Substitutions in a minibinder against the FAD assembly factor SdhE

Target, SdhE from Burkholderiales: MDDRTPLDERELARLRWRCRRGLLENDLFIERFFARHGDTLTVRQARGLAALMDLADNDLLDLLLRRREPEGALATPEVLEVLALLRTPNPHDNPPTATTSKDSP

Starting binder, 87 residues: SAAERRAELERRLRELRRAADDLQRFLDSAGLPRNSPELRRKAARERQGIPEGSQTADYLKYLEPDEFDAIIAELRKIIATLERQLQ

The predicted pose of the binder on its target:
């Protein structure tokens, strides 16, 4: 099985179910991640995500908010890859370099 | 803002409660053993009548009915945890 193979729809739905949490902030990060990347999520990324989901809610939130970085056994390439995607700002937010003055309310 | 976070919590609670209730009603109305082929066929037929993208549609389409009791139990635990965040 190629690690870069996308998950099929059944595998994706099962993964989304298993990633549901009881802390709103984590769930918002996870919901946005699946909205952006679900269709292209690979086996490698799913492995990294599963490792992150083994963390307690507050530990996961600290990683998502960049308060901590992965250490030790958690600092695998798979985890680092998927964590970077989880941390990515919402795509409908304008990047700072694109339009700083036009984003004002 | 606090108001936006509260509204999001209430929205998510409504969605999770609906999903748990829909799955429970499906199991109750079917009256079939959880591993029966008849229950699997009933789930497949009910998926056809549900709009794509709903949590209930995903569960009926992609997950097995013998998992639904565990799914409902976990949804209710998550609901309780989110309800505490409203307090």
């Amino acid at each position: 099985m190629d690690d870069r193979t996308p998950l099929d729809e059944r595998e994706l739905a099962r993964l989304r179910w298993r990633c549901r949490r009881g802390l709103l902030e984590n769930d918002l990060f996870i919901e946005r991640f699946f909205a952006r990347h679900g269709d292209t999520l690979t086996v490698r990324q799913a492995r990294g995500l599963a490792a992150l989901m083994d963390l307690a809610d507050n530990d996961l939130l600290d990683l998502l908010l960049r308060r901590r970085e992965p250490e030790g056994a958690l600092a695998t390439p798979e985890v680092l890859e998927v964590l970077a995607l989880l941390r990515t700002p919402n795509p409908h937010d304008n990047p700072p370099t694109a339009t700083t003055s036009k984003d004002s309310p | 803002s606090a108001a936006e976070r509260r509204a999001e919590l209430e929205r998510r609670l409504r969605e999770l409660r609906r999903a748990a209730d829909d799955l429970q009603r499906f199991l109750d109305s079917a009256g079939l053993p959880r591993n029966s082929p008849e229950l699997r066929r009933k789930a497949a037929r009910e998926r056809q009548g549900i709009p794509e993208g709903s949590q209930t549609a995903d569960y009926l389409k992609y997950l097995e009915p013998d998992e639904f009791d565990a799914i409902i139990a976990e949804l209710r635990k998550i609901i309780a945890t989110l309800e505490r965040q409203l307090q």

The site on the target ran from a helix carrying E9, R10, A13, R14 and W17, through a loop of R20, R21, G22 and L23, into a helix carrying L24, E25, D27, L28 and E31. Binder helix 1 lay against the latter helix, while helices 3 and 4 covered the former and the loop. All structures and binding outcomes here were computed rather than measured. Below, target residues are marked as such, and all others belong to the binder. Each variant was built on the current lead, initially the starting binder.

Our model suggested that Y62L hindered recognition of the target. On helix 3, Y62 had rested against target E9, R10 and A13, with a hydrogen bond to the first and a backbone hydrogen bond to the second. The leucine variant could not be placed reliably, perhaps because leucine lacks both the broad ring and the hydroxyl. Y62 was kept.

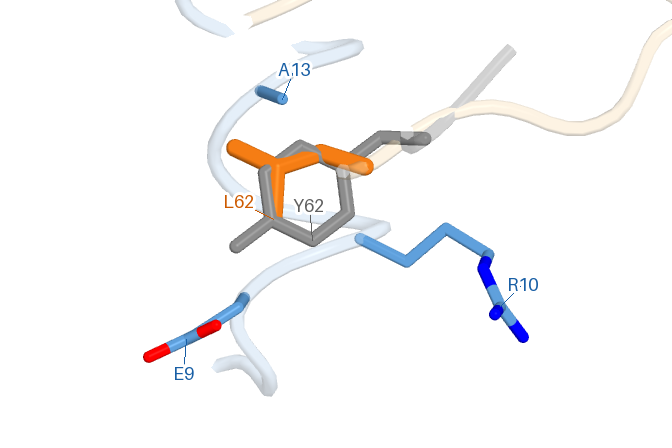
Y62L beside target E9, R10 and A13, with the old side chain in gray, the new one in orange and target residues in blue. Here and below, any dashes link polar atoms that lie close in one sampled model; only those that persist from model to model count as bonds in the text.

L9I and Q55L together likely favored complex formation, and by a wide margin. Both positions kept their partners: residue 9 on helix 1 touched target L24, and residue 55 on helix 3 touched target R20. Nearby, R12 gained contact with target L24 and lost its salt bridge to target D27, while E8 left target L28. Leucine may suit the hydrocarbon stem of an arginine better than glutamine does, but neither substitution was tested alone. This variant became the current lead.

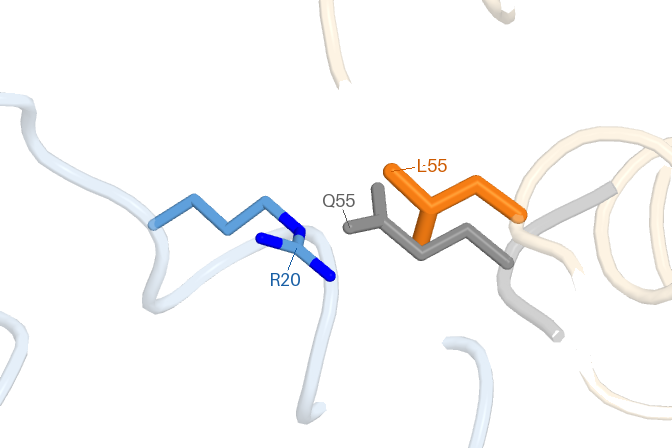
Q55L beside target R20.

The E67V variant was compared with the current lead, and its predicted binding was far worse. E67 on helix 4 had formed a salt bridge with target R14, which the uncharged valine cannot do. No dependable complex emerged, suggesting that the charge pair helped hold helix 4 in place. The substitution was dropped.

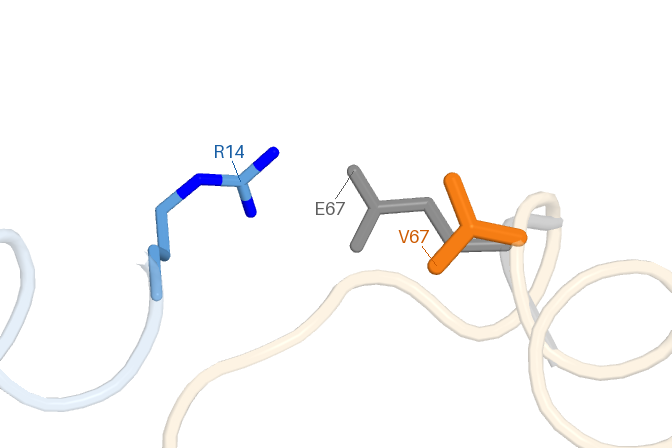
E67V near target R14, with the variant overlaid on the earlier pose.

R12L with Q85V presumably made the binder far inferior to the current lead. R12 on helix 1 had leaned on target L24 and paired with target E31. Q85, near the end of helix 4, had touched target L23 and hydrogen-bonded to the backbone of target G22 and L24. Neither nonpolar replacement could supply those polar interactions, and the binder's placement became uncertain. Neither was kept.

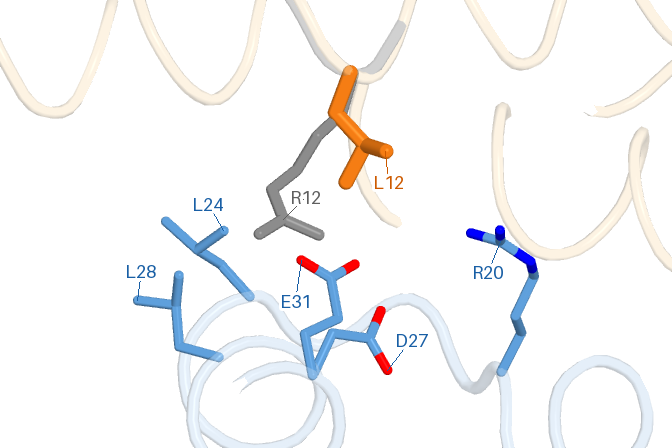
R12L in the double variant, overlaid on the earlier pose near target R20, L24, D27, L28 and E31.

Grafting R12L alone onto the current lead greatly loosened its predicted grip. Again there was no reliable bound arrangement, so this substitution was damaging even with Q85 intact. Leucine could in principle still touch target L24, which pointed to arginine's reach and its charge pairing with target E31 as the missing features. R12 stayed.

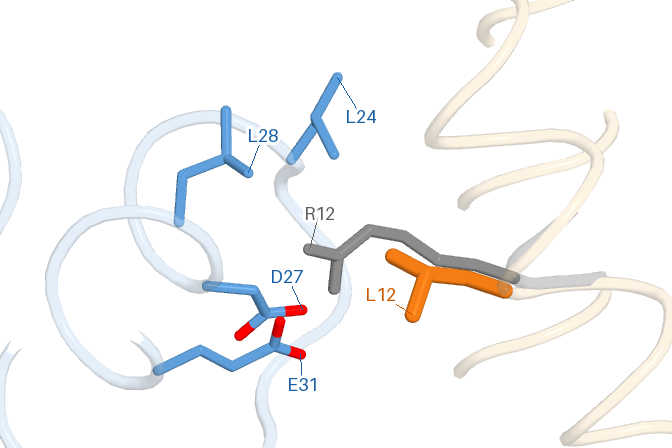
R12L alone, overlaid on the earlier pose near target L24, D27, L28 and E31.

R5N with I78W was predicted to be strongly unfavorable for binding. R5 on helix 1 had contacted target L24 and formed a salt bridge with target E25, while I78 on helix 4 had sat against target R20 and R21. The variant gave no trustworthy complex and was set aside. The lost charge, a bulky indole crowding the target loop, or both could have been responsible.

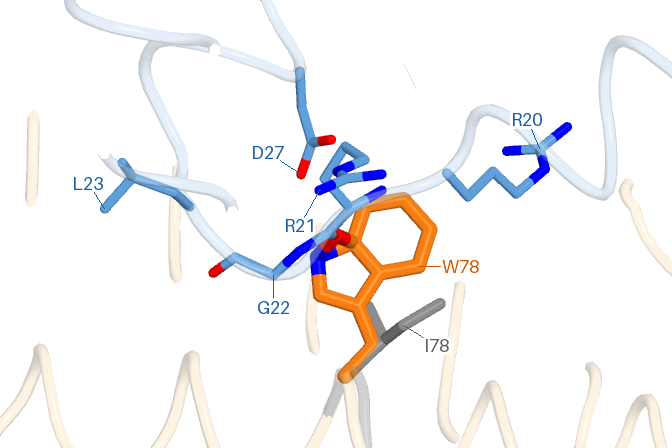
I78W beside target R20, R21, G22, L23 and D27.

For R12L with E67D, our model suggested severely hindered recognition. L12 only grazed target L24, D27 and E31, and D67 no longer held target R14. Aspartate keeps the charge but is one methylene shorter, so reach seemed to matter for that bridge, although R12L alone could account for the outcome. R11 paired with target E31 and E8 touched target L28, but E15 came close to the like charge of target E31. The current lead was retained.

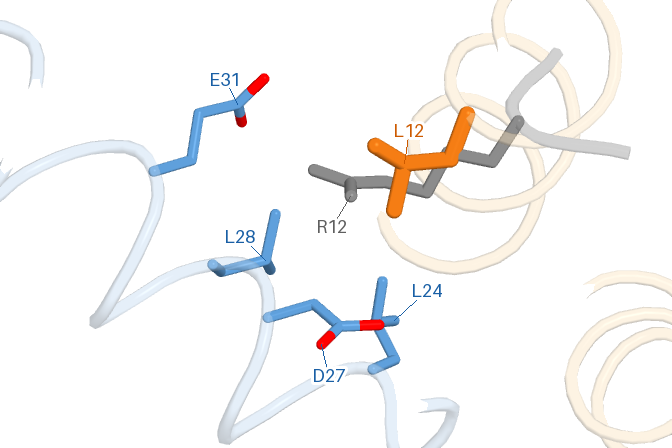
R12L beside target L24, D27, L28 and E31.

L63K with I78M likely disfavored complex formation strongly. L63, in the loop between helices 3 and 4, had nestled against target R14 and W17, and I78 against target R20 and R21. Lysine would bring a positive charge next to an arginine, while methionine would trade a branched side chain for a flexible one. Either might explain why the binder found no convincing placement, and both were discarded.

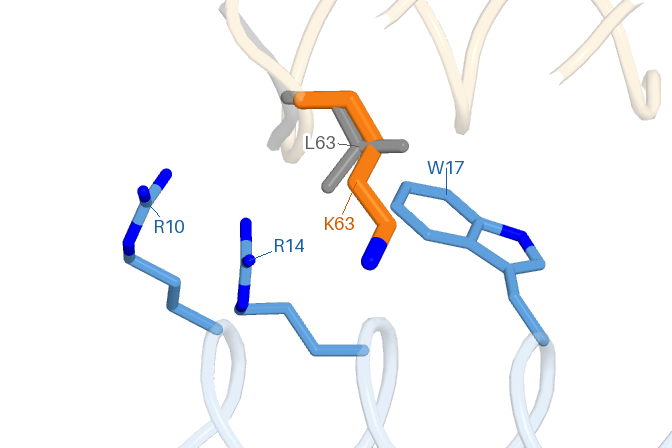
L63K overlaid on the earlier pose near target R10, R14 and W17.

The variant carrying D58S and Y59Q was weighed against the current lead, and its computed binding was judged worse. Both helix 3 residues had touched target W17. Q59 still did, but S58 made no lasting contact, and Y62 lost its backbone hydrogen bond to target R10. Thinner, more polar cover over the tryptophan was a plausible cause. The pair was not carried forward.

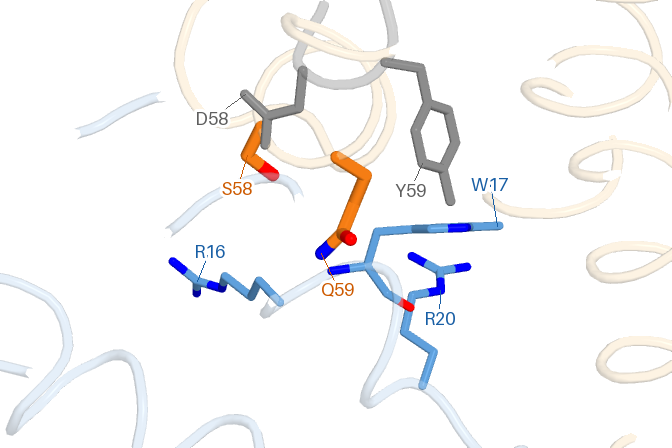
Y59Q and D58S near target R16, W17 and R20, with the old binder overlaid on the new pose.

In terms of binding, L16D with I50R presumably made the binder superior to the current lead. L16 on helix 1 had only brushed target R20, whereas D16 formed a salt bridge with it. Loop residue 50 had no stable target contact before or after. Elsewhere, K61 paired with target E9 and I78 lost touch with target R21. An acid facing the arginine offered a reasonable explanation, though its contribution was not isolated. Both substitutions entered the current lead.

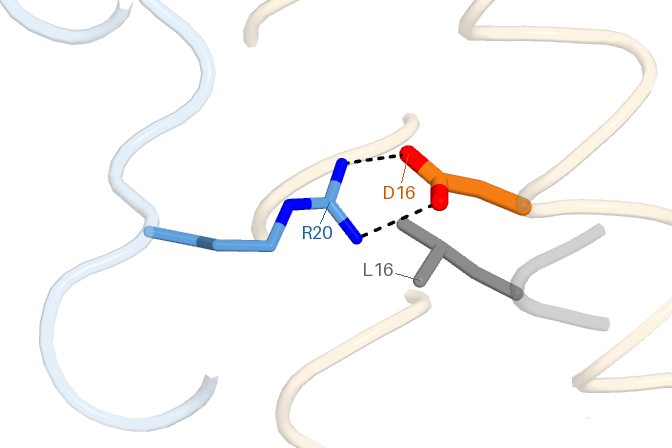
L16D beside target R20.

Adding Y59F and Q85S to the current lead loosened its modelled grip. F59 stayed against target W17, but S85 lost the glutamine's hold on target G22, L23 and L24, probably because serine is too short. E74 and L75 gained contact with target W17, and E64 paired with target R10, without making up the difference. The contacts pointed toward position 85, though Y59F could not be cleared. Neither was adopted.

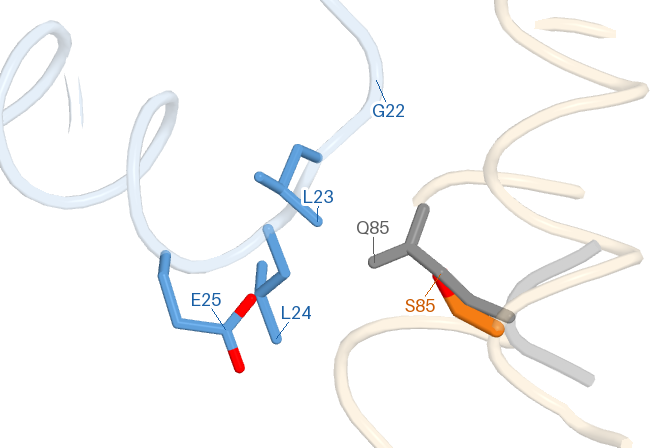
Q85S beside target G22, L23, L24 and E25.

L63P with Q85V was computed to be highly unfavorable for binding, and no well-defined complex was obtained. Proline could have distorted the loop that set L63 against target R14 and W17, and a valine side chain cannot reproduce the hydrogen bonds from Q85 to the target backbone. The variant was rejected.

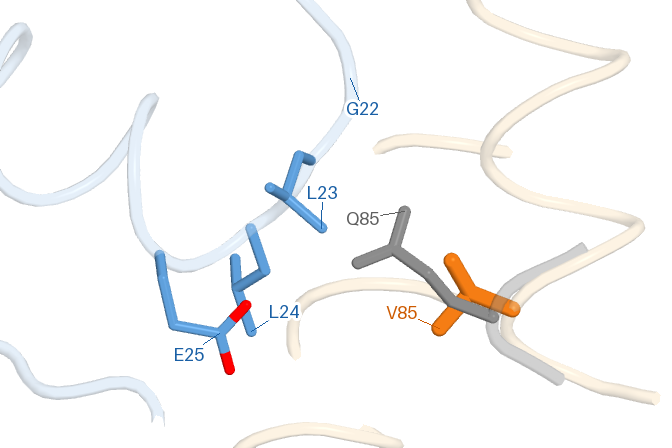
Q85V overlaid on the earlier pose near target G22, L23, L24 and E25.

Our model suggested that I9M with Y59D greatly hindered recognition. I9 had contacted target L24 and Y59 had covered target W17, but the variant's position was too uncertain to assign new contacts. Placing a short, charged aspartate against an indole is likely to be costly, and the longer methionine may also have fitted poorly. The current lead stood.

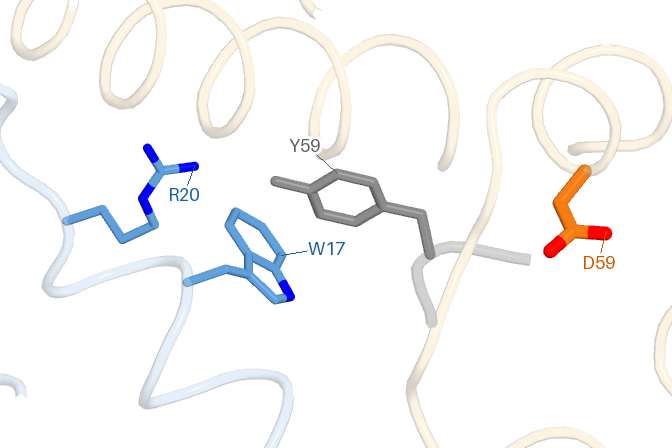
Y59D overlaid on the earlier pose near target W17 and R20.

I71F and L82Q, both on helix 4, likely disfavored complex formation to a large degree. F71 reached target W17, which I71 had not consistently done in the current lead, while Q82 gave up the leucine's contact with target G22. The binder shifted: I9 and R12 left target L24, and R12 exchanged target E31 for target D27, ending up against the positive target R20. The added aromatic contact apparently did not offset these disruptions, and the pair was dropped.

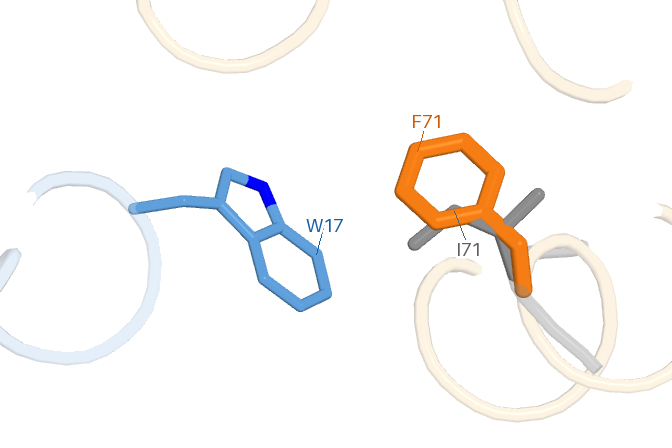
I71F near target W17, with the old binder overlaid on the new pose.

The variant with D16N and L82Y was compared with the current lead, and its predicted binding was about equivalent. N16 lost the salt bridge and scarcely reached target R20. Y82 kept the contact with target G22, added target L24 and hydrogen-bonded to target D27. A loss and a gain may have cancelled, or both may have mattered little. D16 and L82 were retained.

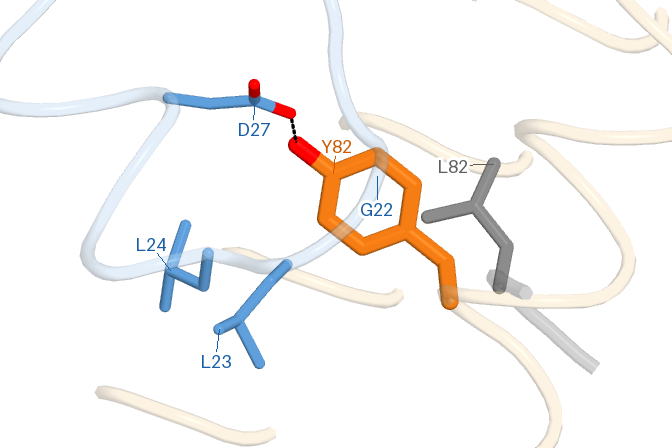
L82Y beside target G22, L23, L24 and D27.

E8D presumably left the binder on par with the current lead. On helix 1, either acid rested against target L24 without forming a salt bridge to the target, which may explain why shortening it made little difference. E8 was kept.

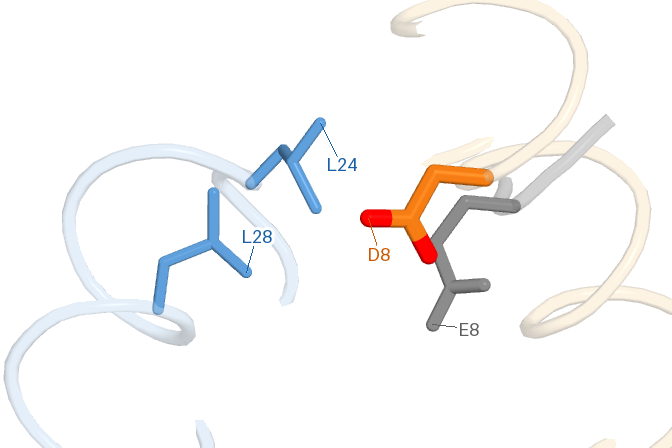
E8D beside target L24 and L28.

Grafting Y59L onto the current lead improved its predicted grip. Leucine still lay against target W17, so this contact needed neither a ring nor a hydroxyl. Around it, L55 regained contact with target R20, E15 formed a salt bridge with that same arginine, and E64 paired with target R10. Since variants with glutamine or aspartate here had fared worse, a side chain that was smaller yet still nonpolar may have let the surfaces settle together. This variant became the current lead.

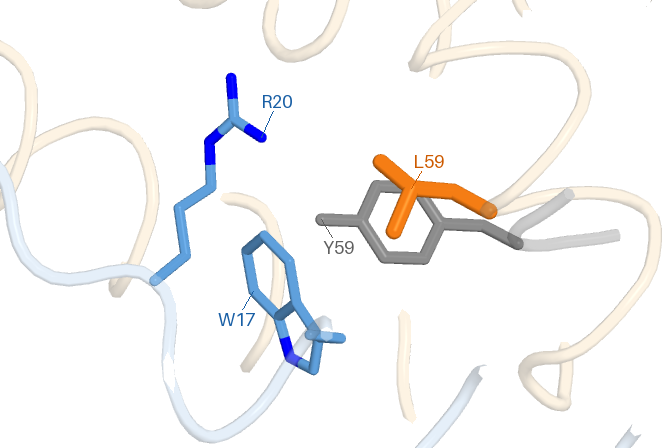
Y59L beside target W17 and R20.

I78N with Q85S was predicted to be very unfavorable for binding. In place of the isoleucine's packing against target R20 and R21, N78 hydrogen-bonded to the backbone of target R20 and touched target R21 and G22. S85 lost the glutamine's backbone hydrogen bonds and only skimmed target L23. The new polar contact seemed a poor exchange for what helix 4 gave up, and neither substitution was kept.

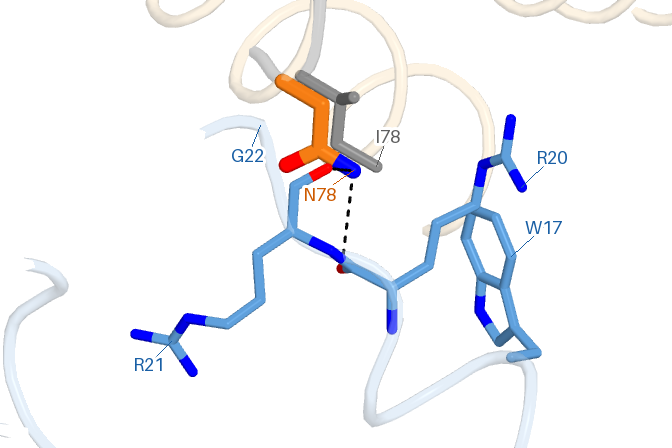
I78N beside target W17, R20, R21 and G22.

Our model suggested that R5Y with R12E sharply hindered recognition, leaving no credible bound structure. The arginines had paired with target E25 and E31, respectively, and R12 had also touched target L24. Removing one positive charge and reversing the other probably set helix 1 at odds with this acidic stretch. The variant was discarded.

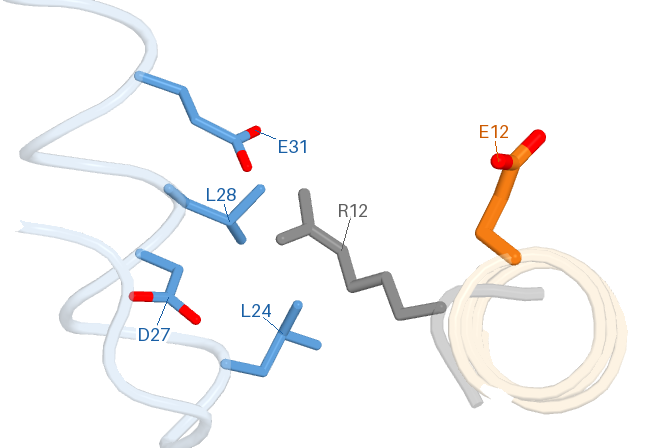
R12E overlaid on the earlier pose near target L24, D27, L28 and E31.

The best design overall carried L9I, L16D, I50R, Q55L and Y59L. It was predicted to bind far better than the starting binder, and its interface was modelled with confidence.

Final binder: SAAERRAEIERRLREDRRAADDLQRFLDSAGLPRNSPELRRKAARERQGRPEGSLTADLLKYLEPDEFDAIIAELRKIIATLERQLQ

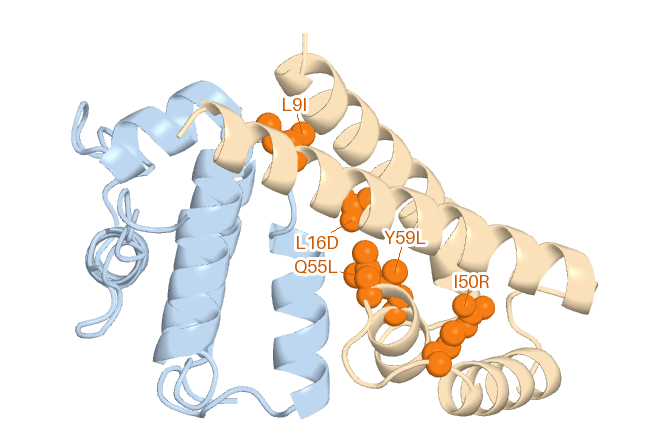
The whole final complex, with the target in pale blue, the binder in pale orange and side chains that differ from the start as orange spheres.

Taken together, the predictions favored a nonpolar center bordered by complementary charges. The center used leucines at 55, 59 and 63 against target R20, W17 and R14, respectively, with I9 on target L24 and I78 on the target loop. Around it, R5 and especially R12 met target E25 and E31, E67 reached target R14, and acids at 15 and 16 faced target R20. The predictions also favored tyrosine at 62, against target E9, R10 and A13, and a glutamine at 85 long enough to hydrogen-bond to the backbone of target G22 and L24. Single substitutions supported the preferences at 12, 59, 62 and 67, while the rest were inferred from paired changes and contacts.

Position 8 tolerated a shorter acid, and tyrosine at 82 was tolerated alongside D16N. The predictions argued against removing or reversing the charges at 5, 12 and 67, shrinking residue 62 or 85, putting strongly polar side chains at 59, 63, 78 or 82, and introducing proline at 63 or tryptophan at 78.